# Mutating a minibinder against profilin

The target is profilin from Rosoideae.

Target sequence: MSIPPTWDMYVEEYLMKIENSRQLKAGAIIGPGAYIWAQTDEFPTFKEAEMTSIMREFRDPGTLESLSFGGKTYMEIQHVGDSVIRARIPDSNSGITIAKTWTIHLIGLYDQTPKECSQIVENLGIYIKGKGH

Starting binder: NPKEEEDRIYKEFAIEEIETLANLIKFAIEKGDIEKAKKLIESYKKAEEAFKKYKDDPGKAYKEIGKIFQEYLKSQ

Computed backbone of the complex, before any changes:
Amino acid sequence: MSIPPTWDMYVEEYLMKIENSRQLKAGAIIGPGAYIWAQTDEFPTFKEAEMTSIMREFRDPGTLESLSFGGKTYMEIQHVGDSVIRARIPDSNSGITIAKTWTIHLIGLYDQTPKECSQIVENLGIYIKGKGH
Amino acid sequence: NPKEEEDRIYKEFAIEEIETLANLIKFAIEKGDIEKAKKLIESYKKAEEAFKKYKDDPGKAYKEIGKIFQEYLKSQ
């Protein structure tokens, strides 16, 4: 009988250590009420208002001109369906991808390979949603 | 009015938290997981009580319902 993954395992194993490659800088799972359910040591401190602003952007695309999170401001906000937001710092490989499931927001931060890093976050979001979360 | 907008936003997200619990109950029942459904129903009742208790402080309702979700996580 296999043991279901913990929230820490989703972040440390499934997000950060996928396929023997560590491409993301930091990651977290944020539960309802903006509580942190799991995060890497490198994940920045963020304000609750930054999280609720992201939640509003998911519900009503176009409410934000920029995405402030964890002491950084990301531009070029892009929606992928109704469950993923991507944003980036212009003229860099730095970005943020947020995947929304039924219960949580999965956040990945990266400074390299933005297309691959975003896909890692998006794929794990789909996986978690498929598990009923 | 910034305060009224803030309260409206928190109220809507608190409602979303409660709706998520209802959907989780439905999903657990559909899977036949009665023990999980019972625990989720207890959480749903607590969330409804918190929402009513803090109707004049939606930010607090939002945070209290989030705590109820955390208790659900620990019981998994």
């Amino acid at each position: 009988m296999s043991i279901p993954p913990t929230w820490d395992m989703y972040v440390e194993e499934y997000l950060m250590k996928i396929e023997n490659s560590r491409q993301l800088k930091a990651g977290a799972i944020i539960g309802p009420g903006a509580y942190i359910w799991a995060q890497t040591d490198e994940f920045p401190t963020f304000k609750e208002a930054e999280m609720t602003s992201i939640m509003r952007e998911f519900r009503d695309p176009g409410t934000l001109e920029s995405l402030s999170f964890g002491g950084k401001t990301y531009m070029e906000i892009q929606h992928v369906g109704d469950s993923v937001i991507r944003a980036r710092i212009p003229d860099s490989n730095s970005g943020i991808t947020i995947a929304k499931t039924w219960t949580i927001h999965l956040i990945g931060l990266y400074d390299q390979t933005p297309k691959e890093c975003s896909q890692i976050v998006e794929n794990l979001g789909i996986y978690i949603k498929g598990k009923g979360h | 009015n910034p305060k009224e907008e803030e309260d409206r936003i928190y109220k809507e997200f608190a409602i979303e938290e409660i709706e998520t619990l209802a959907n989780l109950i439905k999903f657990a029942i559909e899977k036949g997981d009665i023990e999980k459904a019972k625990k989720l129903i207890e959480s749903y009742k607590k969330a409804e009580e918190a929402f009513k208790k803090y109707k004049d402080d939606p930010g607090k309702a939002y945070k209290e319902i989030g705590k109820i979700f955390q208790e659900y996580l620990k019981s998994q």

Every structure here is a computed model of the target with its binder, and every outcome is predicted rather than measured.

## Round 1

The mutations are p.Gly66Val and p.Leu73Gly, in binder helix 3. Gly66 grazes profilin's Pro32, Gly33 and Tyr35, while Leu73 rests against its Trp37.

Predicted binding is essentially unchanged, so the starting design stays. Val66 packs more closely, Gly73 trades Trp37 for a backbone hydrogen bond to target Trp7, and the pose shifts. New contacts with target Trp102 may offset hydrogen bonds lost elsewhere.

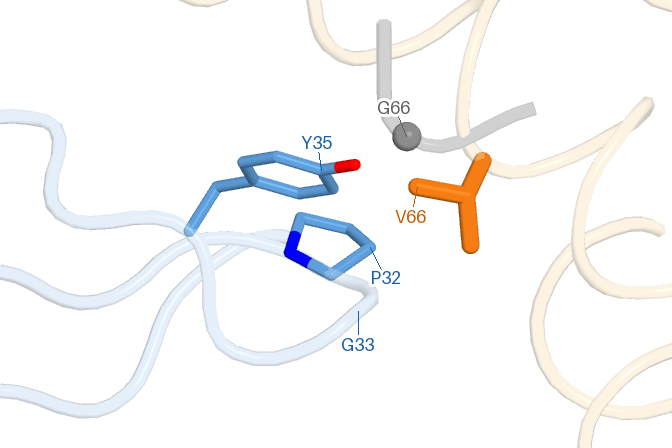
Binder p.Gly66Val (old residue gray, new orange) beside target Pro32, Gly33 and Tyr35 (blue). Only one of the repeated predictions is pictured each time, with dashes for its possible hydrogen bonds; the text goes by what most predictions agree on, which may be fewer bonds.

## Round 2

Next come p.Glu5Gln and p.Tyr62Ile. Glu5, in helix 1, forms a salt bridge with target Arg56. Tyr62, in helix 3, contacts profilin's Gly33 and Thr52 and hydrogen-bonds to its Ala34 backbone.

The variant is a much poorer predicted binder, with no reliable pose. Short, branched isoleucine may fit tyrosine's site badly, though neither mutation is tested alone.

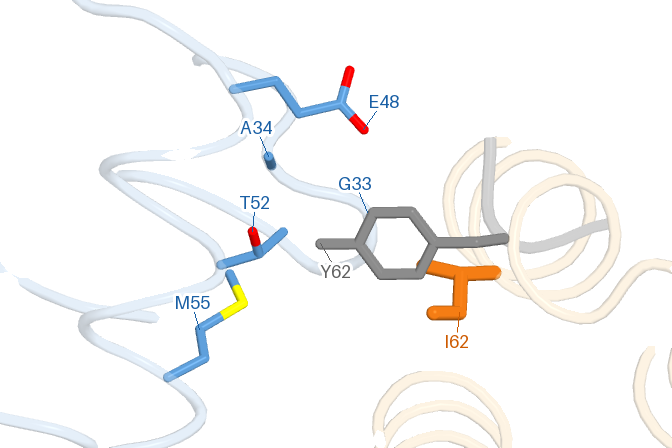
Binder p.Tyr62Ile beside target Gly33, Ala34 and Thr52.

## Round 3

This round combines p.Glu12Trp, p.Glu17Lys and p.Gly66Leu. Glu12 pairs with target Arg59. Glu17 touches profilin's Pro32 and hydrogen-bonds to its Gly33 backbone, a stretch that Gly66 also skims.

The modelled interface deteriorates sharply, and placement becomes uncertain. The charge reversal or leucine's bulk could be responsible.

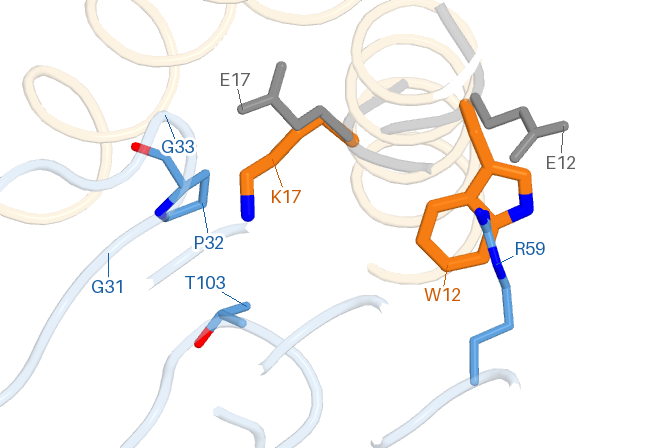
Binder p.Glu17Lys and p.Glu12Trp, overlaid on the earlier pose, with target Pro32, Gly33 and Arg59.

## Round 4

Here the mutations are p.Ile9Phe, p.Phe13Met and p.Tyr62Glu. Ile9 touches target Arg56, Phe13 covers Thr52, Met55, Arg56 and Arg59 on that same target helix, and Tyr62 also reaches Thr52.

The modelled interface holds level, and nothing is kept. Met13 retains only Met55, and Glu62 hydrogen-bonds to profilin's Gly33 backbone. Phe9 takes over much of Phe13's footprint, which may compensate.

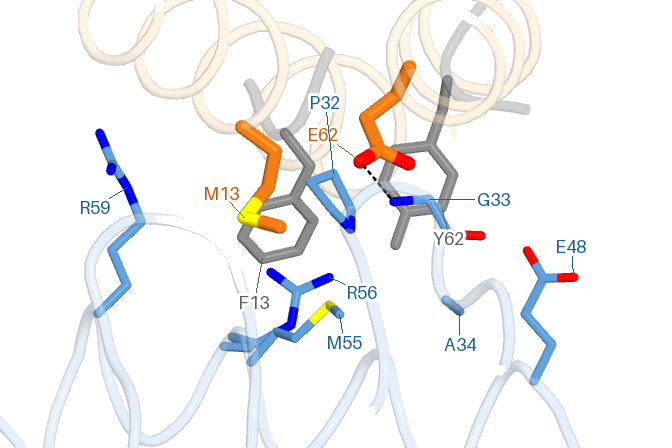
Binder p.Tyr62Glu and p.Phe13Met near target Gly33 and Met55.

## Round 5

With p.Glu12Trp and p.Tyr62Phe, the residues replaced are those bonding to profilin's Arg59 and Ala34 backbone.

Predicted binding stays about the same, and neither is adopted. Trp12 still lies against Arg59, while Phe62 contacts target Gly33, Ala34, Thr52 and Met55. Extra packing seems to make up for the polar bonds.

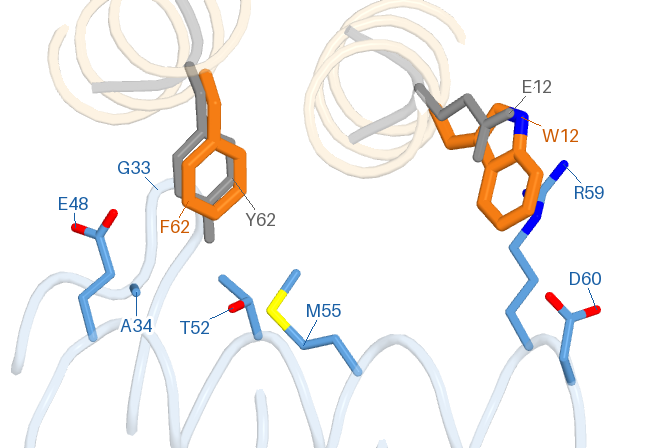
Binder p.Tyr62Phe and p.Glu12Trp near target Ala34, Met55 and Arg59.

## Round 6

Now p.Phe13Glu, p.Tyr62Gln and p.Gly66Thr replace both rings touching target Thr52 and the glycine near target Tyr35.

This is a comparable predicted binder, so the starting design remains. However, it docks differently, and none of the new residues holds a steady contact, so the tie says little about the original site.

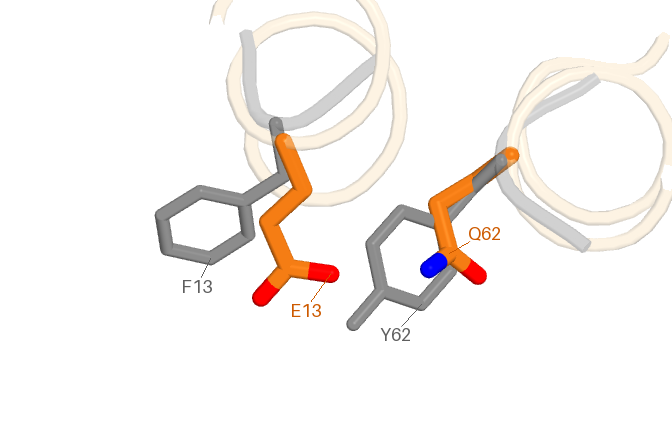
Binder p.Tyr62Gln and p.Phe13Glu, with the old binder overlaid on the new pose and no target residue nearby.

## Round 7

Helix 1 receives p.Ile9Val, p.Phe13Leu and p.Phe27Met. Ile9 and Phe13 lean on the target helix around Arg56, and Phe27 touches target Gly132.

The modelled interface improves, making this the best design so far. On profilin, Val9 keeps Arg56, Leu13 keeps Thr52 and Met55, and Met27 reaches Trp102. Smaller hydrophobes may seat the helix more comfortably, and flexible methionine suits an indole ring, but the credit cannot be divided.

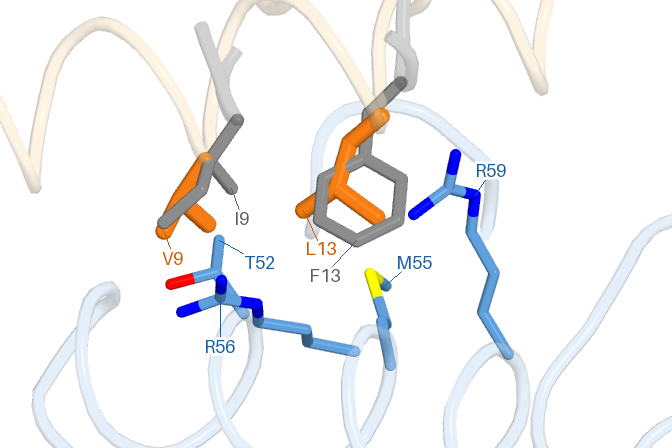
Binder p.Phe13Leu and p.Ile9Val against target Thr52, Met55 and Arg56.

## Round 8

That design takes p.Glu12Val, p.Glu17Ala and p.Lys63Val. Glu12 pairs with target Arg56 and Arg59, and Glu17 bonds to target Gly33. Lys63, in helix 3, hydrogen-bonds with profilin's Gly33 and Tyr35 and forms a salt bridge with its Glu48.

A far poorer predicted binder results, lacking a dependable pose. Removing so many polar links together is a plausible cause.

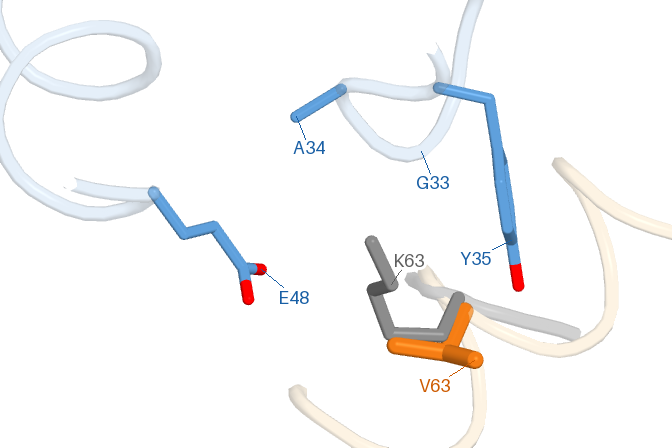
Binder p.Lys63Val near target Gly33, Tyr35 and Glu48.

## Round 9

The pair p.Met27Gln and p.Tyr62Ile alters the methionine on target Trp102 and the tyrosine on target Gly33, Ala34 and Thr52.

The modelled interface deteriorates badly, leaving no trustworthy placement. Ile62 now features in two large losses, which makes it suspect, although polar Gln27 may contribute.

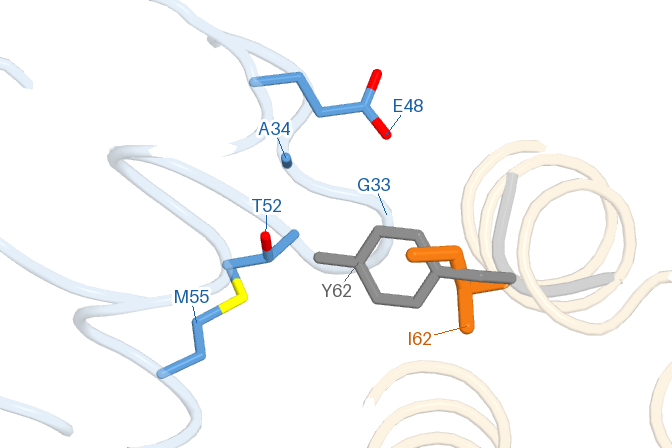
Binder p.Tyr62Ile among target Gly33, Ala34, Glu48 and Thr52.

## Round 10

The next set is p.Tyr10Asn, p.Glu16Asp and p.Gly66Ile. In helix 1, Tyr10 hydrogen-bonds to target Glu48 and Glu16 pairs with target Lys100. Gly66 skims profilin around Gly33.

This is a much poorer predicted binder, with no settled pose. The shortened side chains may miss their partners, or isoleucine may crowd the target.

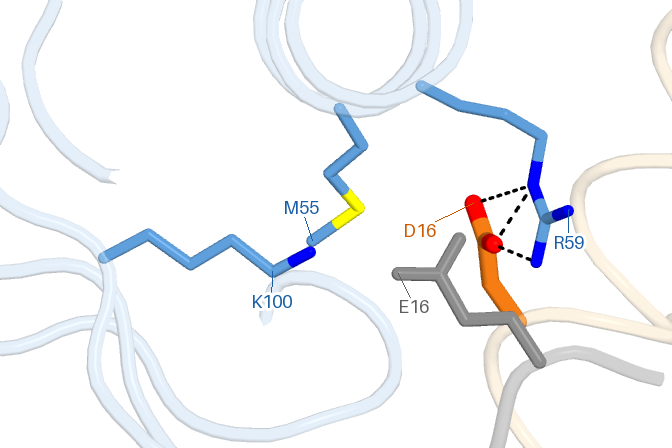
Binder p.Glu16Asp near target Met55, Arg59 and Lys100.

## Round 11

Here p.Asn1Ser changes a terminal residue with no steady target contact, and p.Glu17Ile changes the glutamate on profilin's Pro32 and Gly33.

The variant is a better predicted binder, and both carry forward. Ile17 contacts the same pair without the hydrogen bond. The pose shifts, moving Val9 onto target Glu48 and Ala49. Since Ser1 has no steady contact either, the likelier cause is nonpolar isoleucine suiting the proline ring.

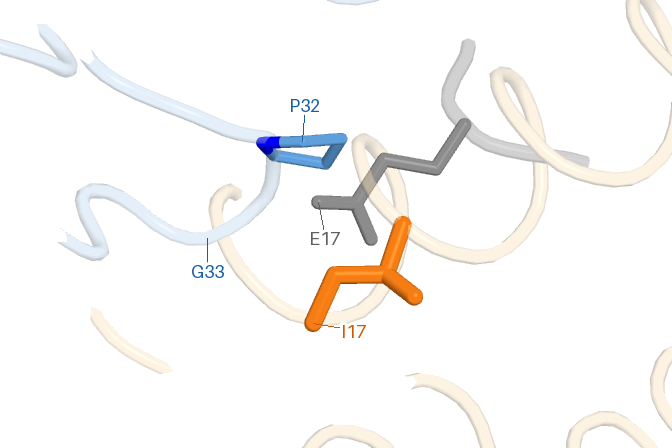
Binder p.Glu17Ile against target Pro32 and Gly33.

## Round 12

Helix 1 now takes p.Arg8Glu and p.Asn23Leu. Arg8 has no steady partner, while Asn23 lies against target Trp102.

The modelled interface improves again, and both join the best design so far. Leu23 packs against Trp102, Glu8 brushes target Arg56, and Glu12 regains a salt bridge with target Arg59. A greasier partner for tryptophan and a negative charge near the arginines could each help.

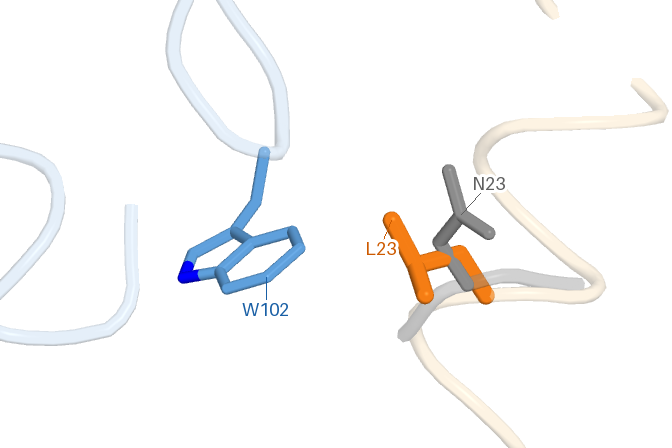
Binder p.Asn23Leu against target Trp102.

## Round 13

The mutations are p.Leu13Phe and p.Gln70Asn. Leu13 now nestles among target Gly33, Ala34, Glu48 and Thr52, and Gln70, in helix 3, grazes target Trp37.

The result is a poorer predicted binder. Phe13 adds target Met51 and Met55, but Tyr62 loses a hydrogen bond to Glu48, and Asn70 holds no steady contact. The larger ring may disturb its neighbours despite touching more surface.

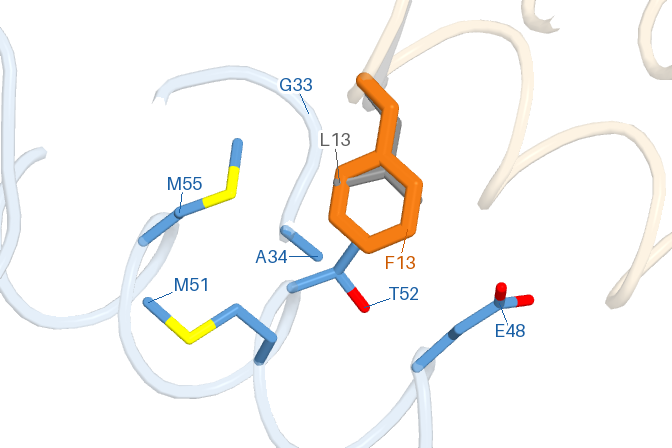
Binder p.Leu13Phe among target Glu48, Met51, Thr52 and Met55.

## Round 14

This round brings p.Glu8Val, p.Glu16Arg and p.Leu73Met. Glu8 sits near target Arg56 and Leu73 on target Trp37. Glu16 contacts profilin's Pro32 and Met55 and bonds to its Gly33 backbone.

The modelled interface deteriorates severely, with no credible pose. Losing two acids and adding an arginine probably sits badly with profilin's basic patch.

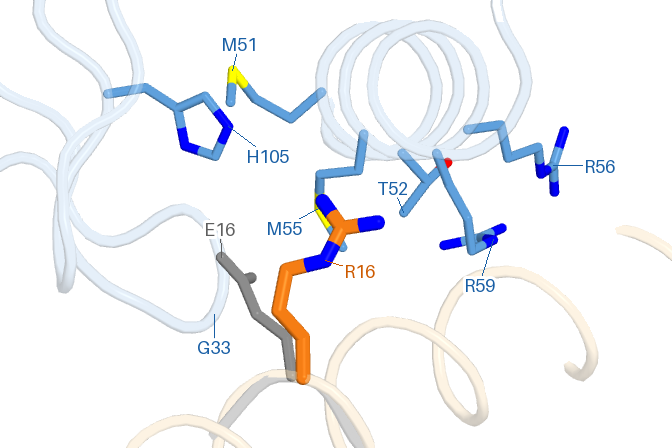
Binder p.Glu16Arg, overlaid on the earlier pose, with target Gly33, Met55 and Arg59.

## Round 15

Next are p.Glu8Lys, p.Glu12Ser and p.Leu13Val. Glu8 brushes target Arg56, Glu12 bridges target Arg56 and Arg59, and Leu13 lies between profilin's Gly33 and Thr52.

The variant is a far poorer predicted binder. In a shifted pose, Lys8 has no steady partner, Ser12 hydrogen-bonds to Arg59, and Val13 touches only target Met55. Weaker charge pairing and reduced packing may both matter.

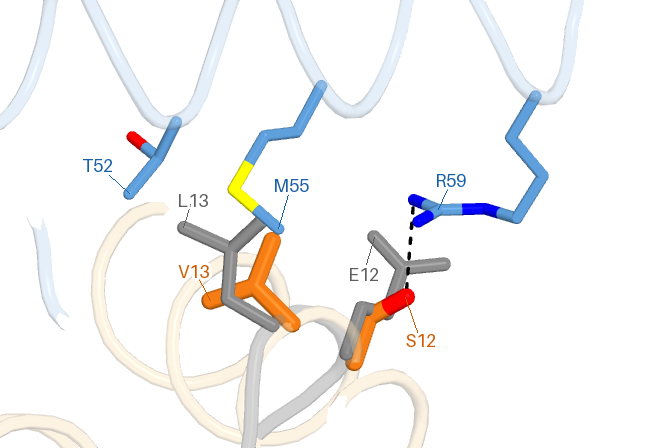
Binder p.Leu13Val and p.Glu12Ser, with the old binder overlaid on the new pose, near target Thr52, Met55 and Arg59.

## Round 16

The combination is p.Tyr10Met, p.Leu13Phe and p.Phe69Lys. Tyr10 grazes target Glu48, which Leu13 also contacts, and Phe69, in helix 3, covers target Pro32.

The modelled interface deteriorates greatly. The binder docks differently, with none of these positions steadily engaged. Swapping Pro32's aromatic cover for a charge may compound crowding at binder position 13.

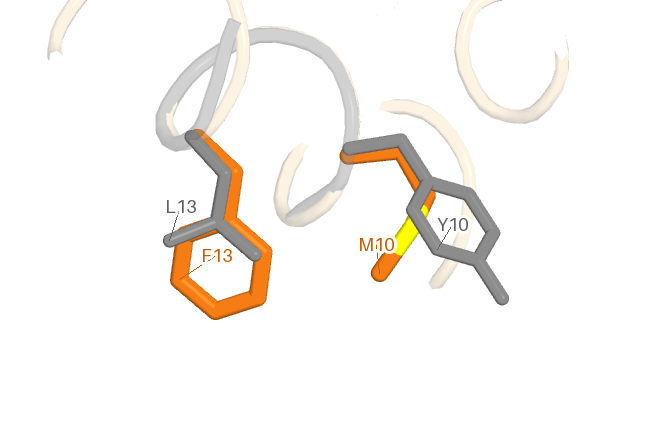
Binder p.Leu13Phe and p.Tyr10Met, with the old binder overlaid on the new pose and no target residue nearby.

## Round 17

Helix 3 receives p.Tyr62Gln and p.Gly66Val. Tyr62 hydrogen-bonds to profilin's Gly33 backbone and Glu48 and rests on its Tyr35, which Gly66 just reaches.

This is a much poorer predicted binder, with no clear pose. Each mutation appears in an earlier tie, so tolerance may depend on the pose and accompanying mutations.

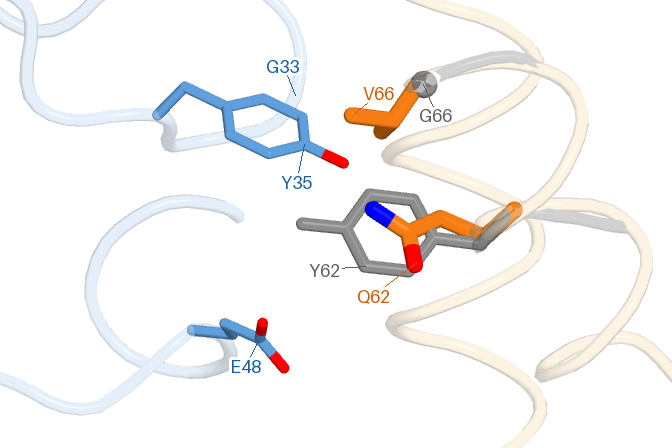
Binder p.Tyr62Gln and p.Gly66Val, overlaid on the earlier pose, with target Gly33, Tyr35 and Glu48.

## What the predictions favor

The overall best comes from round 12 and is a far better predicted binder than the start. It carries p.Asn1Ser, p.Arg8Glu, p.Ile9Val, p.Phe13Leu, p.Glu17Ile, p.Asn23Leu and p.Phe27Met.

Final binder: SPKEEEDEVYKELAIEIIETLALLIKMAIEKGDIEKAKKLIESYKKAEEAFKKYKDDPGKAYKEIGKIFQEYLKSQ

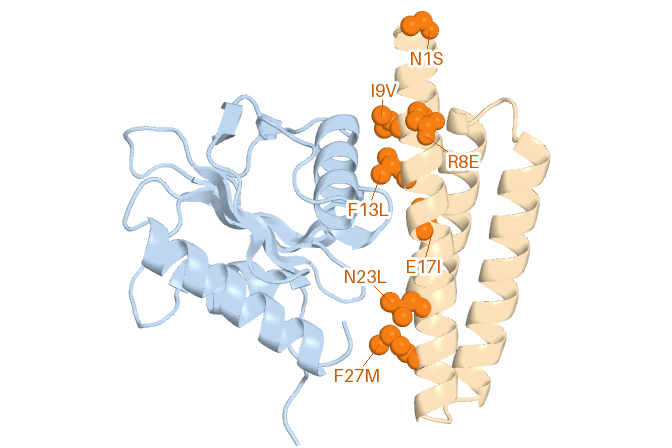
The final complex, with profilin pale blue, the binder pale orange and mutated side chains as orange spheres.

The predictions favor a stripe of moderately sized hydrophobes along binder helix 1: Val9 and Leu13 by target Glu48, Ile17 on target Pro32, and Leu23, Leu24 and Met27 over profilin's Trp102–Thr103 loop. They also favor glutamates at binder positions 8, 12 and 16, with Glu12 pairing with target Arg56 and Arg59. From helix 3, Tyr62, Phe69 and Leu73 cover profilin's Gly33, Pro32 and Trp37, respectively.

Changes to avoid in the binder, inferred from combined mutations, include positive charge at 8 or 16, isoleucine at 62, lysine at 69, and phenylalanine at 13 in the final pose. Position 66 is safest as glycine, since no variant with a larger residue there improves the modelled interface.